# Mutating a nanobody against a cupin type-2 domain-containing protein

The target is a cupin type-2 domain-containing protein.

Target sequence: METVELHPKGWGYEKWIVNTDEYCGKLLFFEEGKRCSWHYHKLKDETFYLQSGKMLLYYGDSDDLNLAKDRILEPGDKFHIYRGLRHQMVAVEPSELFEFSTQHFEDDSYRVIKGD

Starting nanobody, numbered sequentially along the chain: EVQLVESGGGLVQPGGSLRLSCAASGVTSSPIFMGWFRQAPGKGREFVATHSIINNVERTNYADSVKGRFTISRDNAGNSVYLQMNSLRAEDTAVYYCLFLTFNEDDPDSYNVYWGQGTQVTVSS

Computed backbone of the complex, before any changes:
Amino acid sequence: METVELHPKGWGYEKWIVNTDEYCGKLLFFEEGKRCSWHYHKLKDETFYLQSGKMLLYYGDSDDLNLAKDRILEPGDKFHIYRGLRHQMVAVEPSELFEFSTQHFEDDSYRVIKGD
Amino acid sequence: EVQLVESGGGLVQPGGSLRLSCAASGVTSSPIFMGWFRQAPGKGREFVATHSIINNVERTNYADSVKGRFTISRDNAGNSVYLQMNSLRAEDTAVYYCLFLTFNEDDPDSYNVYWGQGTQVTVSS
Repeated sequence: METVELHPKGWGYEKWIVNTDEYCGKLLFFEEGKRCSWHYHKLKDETFYLQSGKMLLYYGDSDDLNLAKDRILEPGDKFHIYRGLRHQMVAVEPSELFEFSTQHFEDDSYRVIKGD
Repeated sequence: EVQLVESGGGLVQPGGSLRLSCAASGVTSSPIFMGWFRQAPGKGREFVATHSIINNVERTNYADSVKGRFTISRDNAGNSVYLQMNSLRAEDTAVYYCLFLTFNEDDPDSYNVYWGQGTQVTVSS
């Protein structure tokens, strides 16, 4: 019997459902008002699917968050995060987000330090 | 302390117009994101229009169902957000809510999220 790993985060938690050399699945839960870092991946290709709640997504091809586009995700929406796309999720309600991706590597998350 | 109060709702005939206002009180920092959402009977709350401000760059987004008919705007002080609704249709009937996000100086990993109490819009002949 296999158990789902639960990984606490400052914004909520991740449930790691599967991570193989071919695919990865996670459930991300965000508390209201919480956000992840503005970051990107070099190896991972992923698609987000919002199961519940409402999330504000910032995204763009540059490190400068001021140039980012934004989009509201509602339950049933999906969004493709291609390799190199900078992104940040913000929960405007408590939110459950599924991540479907290629293999996850711990050293593949590149946090961008935002300028003033 | 922070309170959002919507106003401007009411009963209007198809093809009519309404202007919603959302006034914020008790806000200590300028909002970085403002929006209008709506909830029709028996449905979830859905996105209508948003206004994002990042480093003086302003962006607006609209739900496809309202593009060309609704316009979001704000006052210069940033304490109020408005929704001009033109060419109203029966399917626009809903309770409309405003949303403000502000920086949380006590927790850099989160924003302060404020929802209004809602104002009813009814489009009926």

All structures and binding effects here are predicted from computer models, not measured.

## Step 1: I54→L and D109→G

What do I54→L in the nanobody's CDR2 and D109→G in its CDR3 do?

Computed binding goes up sharply, making this design the parent, the best so far and the base for further mutations. Leucine keeps isoleucine's packing on target Y58 and N66 but loses L65. Glycine loses aspartate's backbone hydrogen bond to target R35, while binder R59 gains contact with target K69. These contacts do not readily explain the gain, and neither mutation can be credited alone.

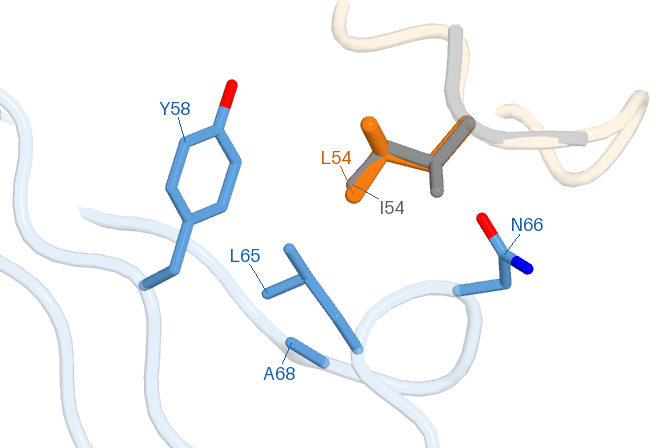
I54→L near target Y58, L65 and N66, with the old side chain gray, the new one orange and target residues blue. Throughout, dashed lines are the polar contacts of just the one model drawn; the text counts only contacts that most of the models share.

## Step 2: S52→H and G109→D

What if S52→H accompanies the reversal G109→D?

The design ranks far worse, so the parent stays. Aspartate restores the backbone bond to target R35. Histidine trades serine's hydrogen bond to target D70 for one to Y58, and binder L54 loses its packing on that tyrosine. The larger ring may crowd CDR2, though the reversal could also contribute.

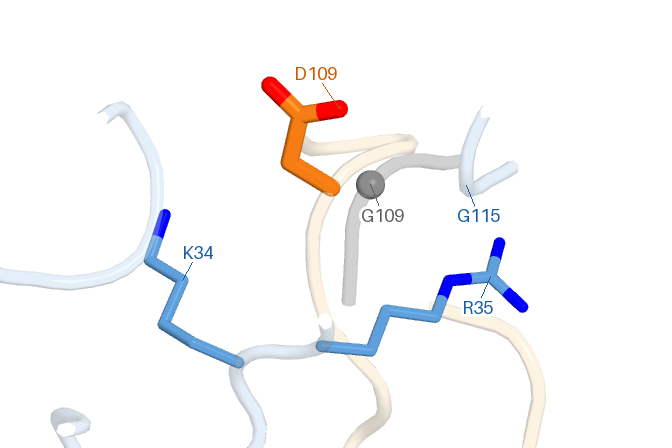
G109→D beside target K34, R35 and G115.

## Step 3: L101→I and S110→D

How does CDR3 take L101→I with S110→D?

Computed binding goes down steeply, and neither mutation is kept. In the parent, L101 rests on target V92 and S110 on target K34. An aspartate might be expected to pair with that lysine, but the variant cannot be placed reliably on the target, so its contacts are unknown.

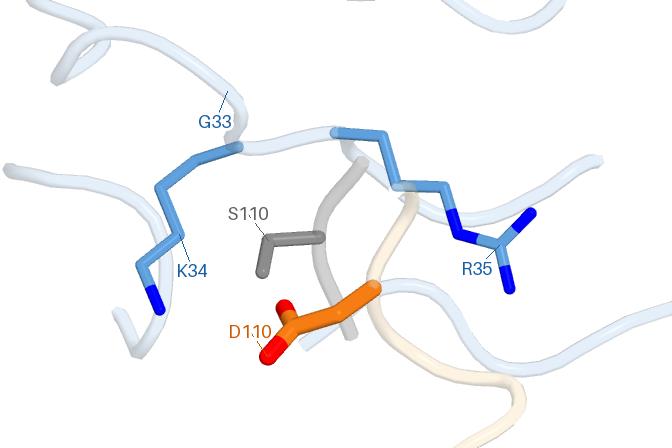
S110→D with target G33, K34 and R35.

## Step 4: F33→L and R59→I

What follows from F33→L in CDR1 and R59→I in CDR2?

This pair ranks far worse and is dropped, with no dependable model of the complex. The parent's F33 covers target L56 and I72, and its R59 hydrogen-bonds to the backbone of target L67 and A68. Leucine offers less surface and isoleucine's side chain cannot donate hydrogen bonds, so either loss may matter.

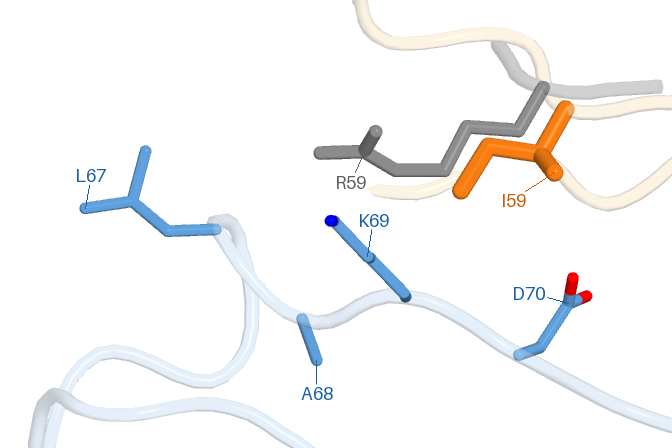
R59→I alongside target L67, A68, K69 and D70.

## Step 5: V57→H and L99→Y

How do two added rings, V57→H and L99→Y, fare?

Computed binding goes far down, and the parent stands. Binder V57 only grazes target N66, whereas L99 sits against target V92. A bulky, polar-tipped tyrosine may fit that nonpolar contact poorly, but the variant's position is too uncertain to tell.

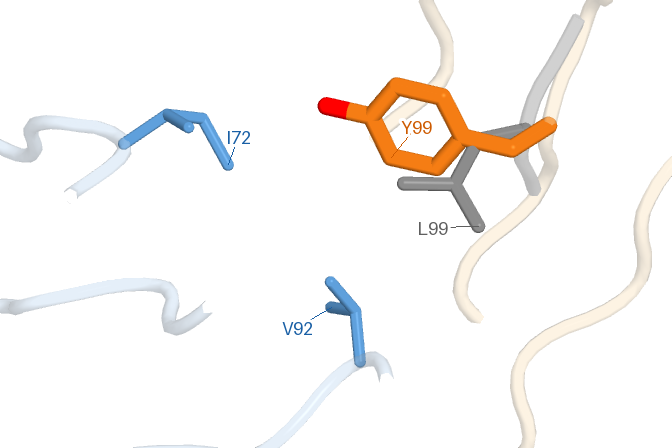
L99→Y, laid onto the earlier design's pose, near target I72 and V92.

## Step 6: R59→S and S110→T

Where do R59→S and S110→T leave the design?

It ranks worse and is set aside. Serine gives up arginine's hold on target L67, A68 and K69 and bonds to target D70, while binder S52 loses its own bond there. Threonine touches target G33 and turns packing on K34 into a hydrogen bond. The new bonds apparently do not make up for arginine's long reach.

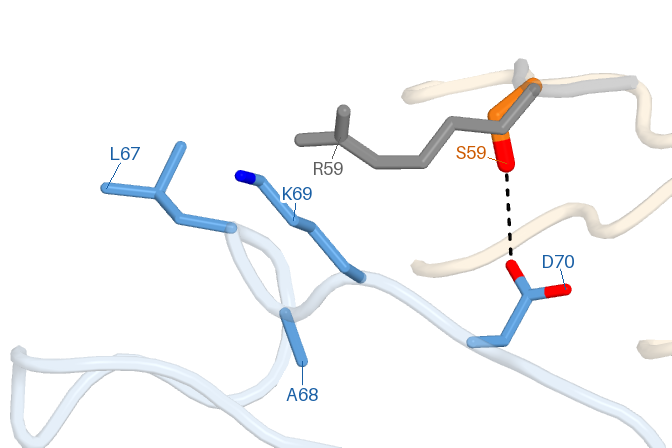
R59→S facing target L67, A68, K69 and D70.

## Step 7: F33→L and T50→Q

What happens when F33→L is paired with T50→Q?

Computed binding goes down heavily, and both are discarded. The parent's T50 lightly touches target D70 and I72, so a longer glutamine could intrude where binder F33 meets I72. No trustworthy pose emerges. Two losses involving F33→L suggest that the ring matters, without isolating it.

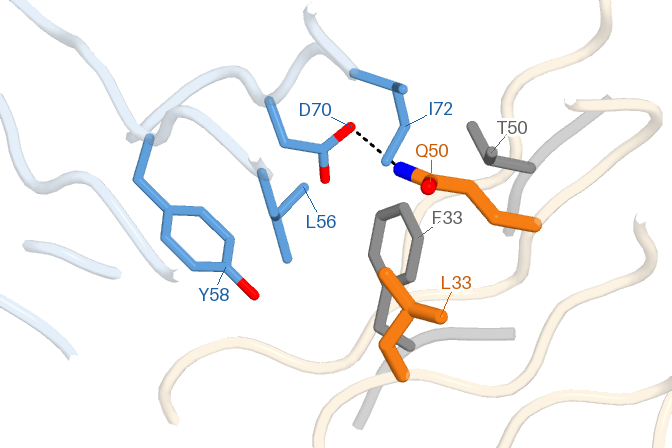
F33→L and T50→Q near target L56, Y58, D70 and I72.

## Step 8: T50→G and L54→F

How does CDR2 respond to T50→G with L54→F?

The variant ranks far worse than the parent, which is retained. Glycine removes a side chain near target D70 and I72 and may loosen the backbone, while phenylalanine adds bulk where leucine meets target Y58 and N66. Without a reliable bound structure, either explanation is tentative.

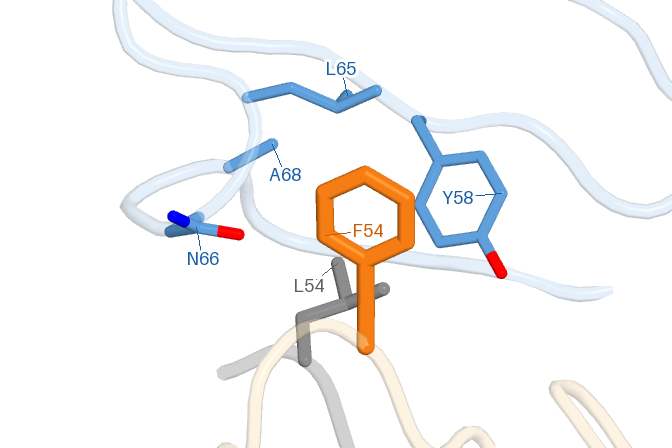
L54→F beside target Y58, L65 and N66.

## Step 9: L54→Y and V113→A

What is the effect of L54→Y together with V113→A?

Computed binding goes down greatly, so neither carries forward. Alanine may be too short to replace valine against target E32 and V92, and tyrosine may not suit leucine's place by target Y58 and N66. How this variant sits on the target is unresolved.

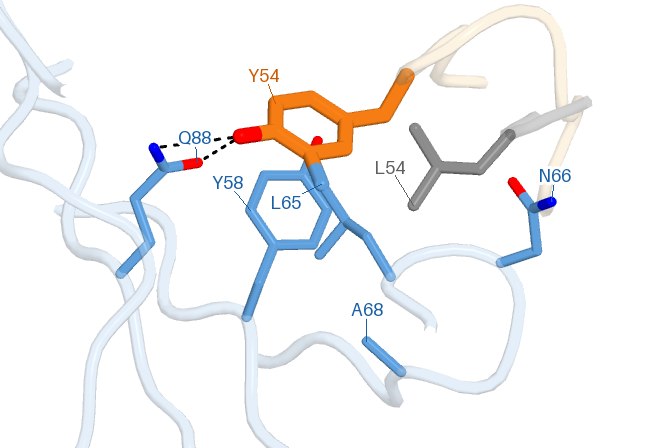
L54→Y among target Y58, L65, N66 and Q88.

## Step 10: I32→M and F33→Y

What comes of the neighboring CDR1 mutations I32→M and F33→Y?

They rank far worse together and are left behind, with no clear binding pose. Binder I32 only brushes target Y58, but F33 lies on the hydrophobic target pair L56 and I72. Burying a hydroxyl there could be costly, although methionine may share the blame.

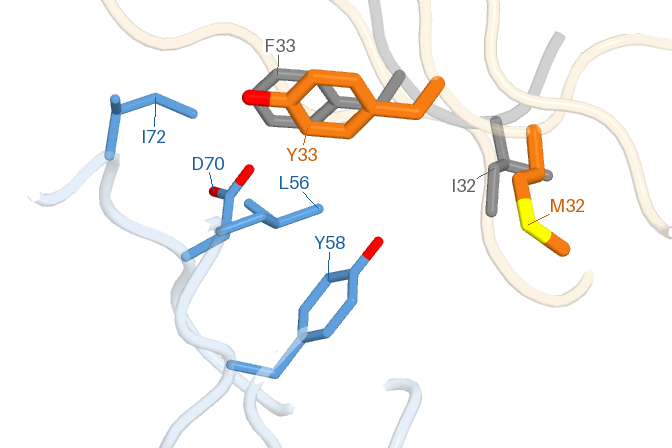
F33→Y and I32→M with target L56, Y58 and I72.

## Step 11: Y111→V and V113→I

How do Y111→V and V113→I in CDR3 compare with the parent?

The design ranks better and becomes the new parent. V111 keeps the backbone bond to target G33 and the packing on V90 but leaves R35, which binder F103 now contacts. I113 holds target V92 and releases E32, while binder L99, L101 and W115 lose their V92 interactions. Branched side chains may favor an extended backbone here, but the contacts alone do not explain the gain.

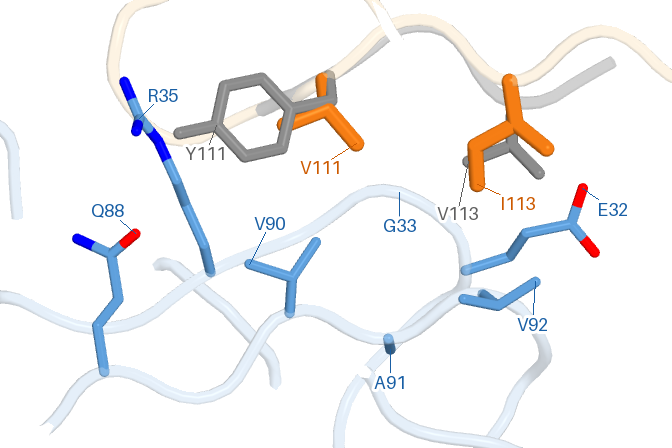
Y111→V and V113→I near target G33, R35, V90 and V92.

## Step 12: N55→G and V57→I

What do N55→G and V57→I bring to CDR2?

Computed binding goes up, and both join the parent. Glycine gives up most of asparagine's contact with target N66, while isoleucine settles against target L67, which valine only skims. Added hydrophobic contact is a plausible reason, and glycine may also ease the loop's turn.

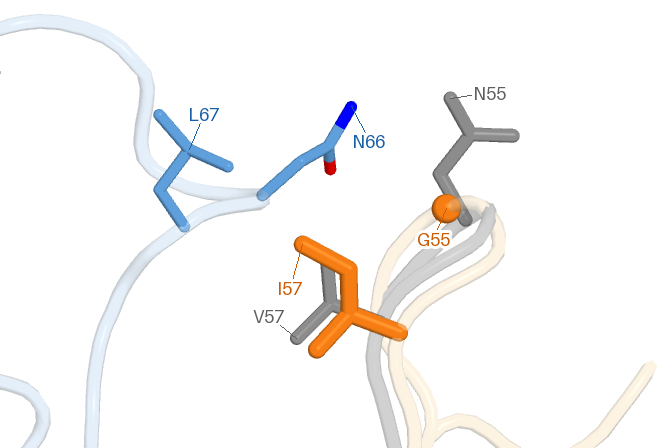
V57→I and N55→G beside target N66 and L67.

## Step 13: L54→Y and L99→F

How does L54→Y behave when its partner is L99→F?

The result ranks far worse, leaving the parent unchanged. Tyrosine adds target L65 to leucine's contacts with Y58 and N66. Phenylalanine finds no stable contact in place of leucine's light touch on target V92, and binder F37 comes off target I72. The extra bulk may disturb the framework's fit.

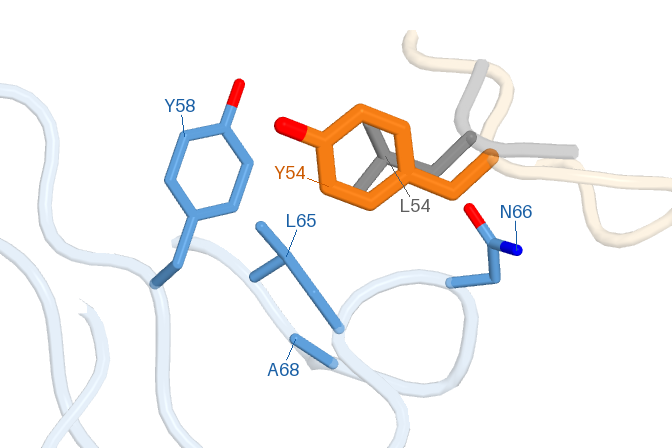
L54→Y with target Y58, L65, N66 and A68.

## Step 14: L54→R and I113→V

What about L54→R with the reversal I113→V?

Computed binding is essentially level, so the parent remains. Arginine keeps leucine's contacts, hydrogen-bonds to target Y58 and reaches L65, but brings its positive charge near target R35. Valine regains target E32 in place of G33. Binder L99 returns to target V92 as F103 leaves target R35. Gains and costs may cancel.

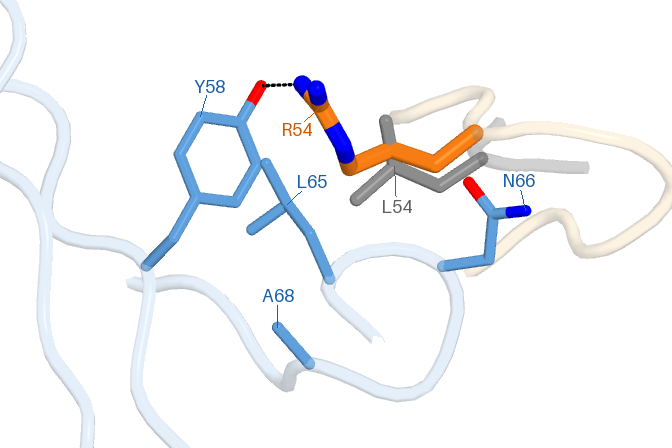
L54→R near target Y58, L65 and N66.

## Step 15: G55→L and L101→H

Do G55→L and L101→H shift the prediction?

Computed binding goes down by a wide margin, and the pair is rejected. The parent's G55 and L101 scarcely reach target N66 and L56, respectively, and the variant has no credible pose, so contacts explain little. Losing glycine's flexibility or burying a polar histidine might upset the loops.

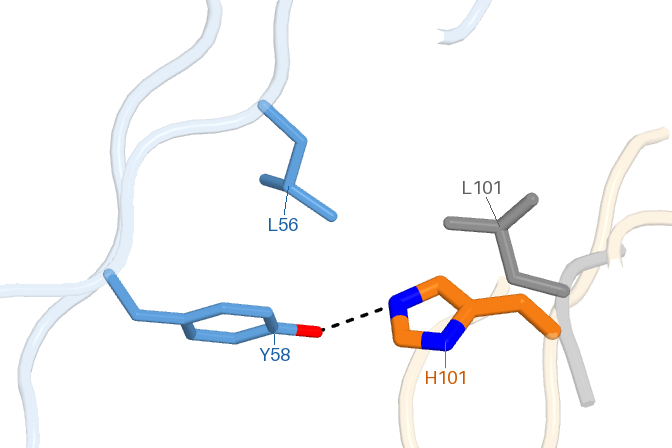
L101→H beside target L56 and Y58.

## Step 16: L101→I and F103→L

How does L101→I fare alongside F103→L?

This combination ranks better and takes over as parent. Isoleucine remains in faint contact with target L56 and now brushes V92. L103 largely withdraws from target R35, which binder V111 picks up. Binder L99 regains target V92, and I113 leaves target G33. The benefit may come from CDR3 repacking, and it casts suspicion on S110→D in step 3, although that parent differs.

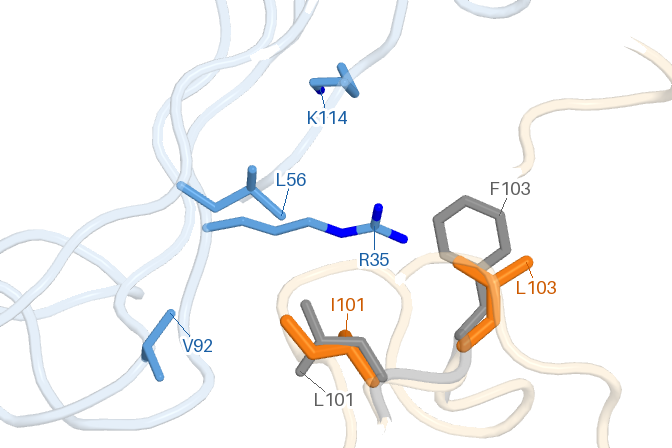
F103→L and L101→I near target R35, L56 and V92.

## Step 17: S52→Q and L99→I

What results from S52→Q with L99→I?

Computed binding goes down sharply, and neither is adopted. Glutamine lies against target Y58 and D70 but lacks serine's hydrogen bond to D70. Isoleucine retains little of leucine's contact with target V92, and binder R59 loses its packing on target A68. Both sites may be sensitive to side-chain shape.

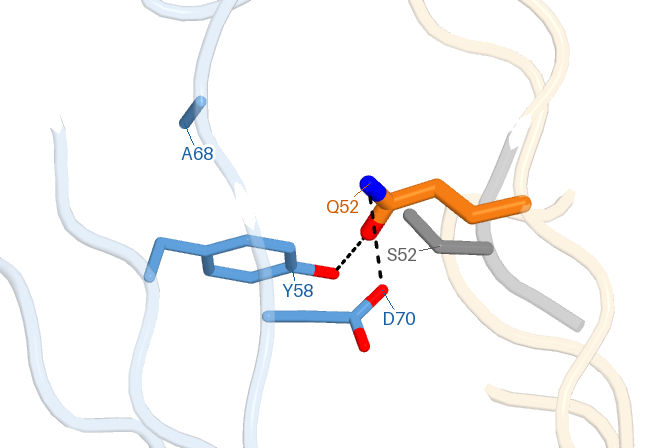
S52→Q with target Y58, A68 and D70.

## What does this target want from a binder?

The best design comes from step 16 and ranks far better than the start. It carries I54→L, N55→G, V57→I, L101→I, F103→L, D109→G, Y111→V and V113→I.

Final sequence: EVQLVESGGGLVQPGGSLRLSCAASGVTSSPIFMGWFRQAPGKGREFVATHSILGNIERTNYADSVKGRFTISRDNAGNSVYLQMNSLRAEDTAVYYCLFITLNEDDPGSVNIYWGQGTQVTVSS

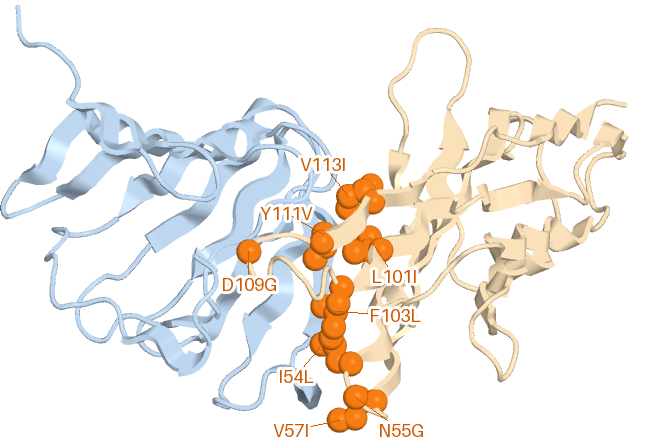
The final complex, with the target pale blue, the binder pale orange and side chains that differ from the start as orange spheres.

The predictions favor hydrophobic cover on two target patches. Binder F33, F37 and F47 surround target I72, while binder L99, I113 and W115 gather on target V92, with V111 on nearby target V90. In CDR2, aliphatic L54 and I57 suit target Y58, N66 and L67.

Polar contacts complete the modelled interface. A small S52 and framework N61 bond to target D70, and a long R59 reaches the backbone of target L67 and A68. In CDR3, acidic D107 and the S110 hydroxyl engage target K34, while G109 and V111 pair backbone to backbone with target R35 and G33.

The predictions disfavor designs that replace binder F33 or R59, enlarge S52, or put aromatic rings at 54 or 99. Because the mutations come in pairs, each of these single-position preferences remains an inference.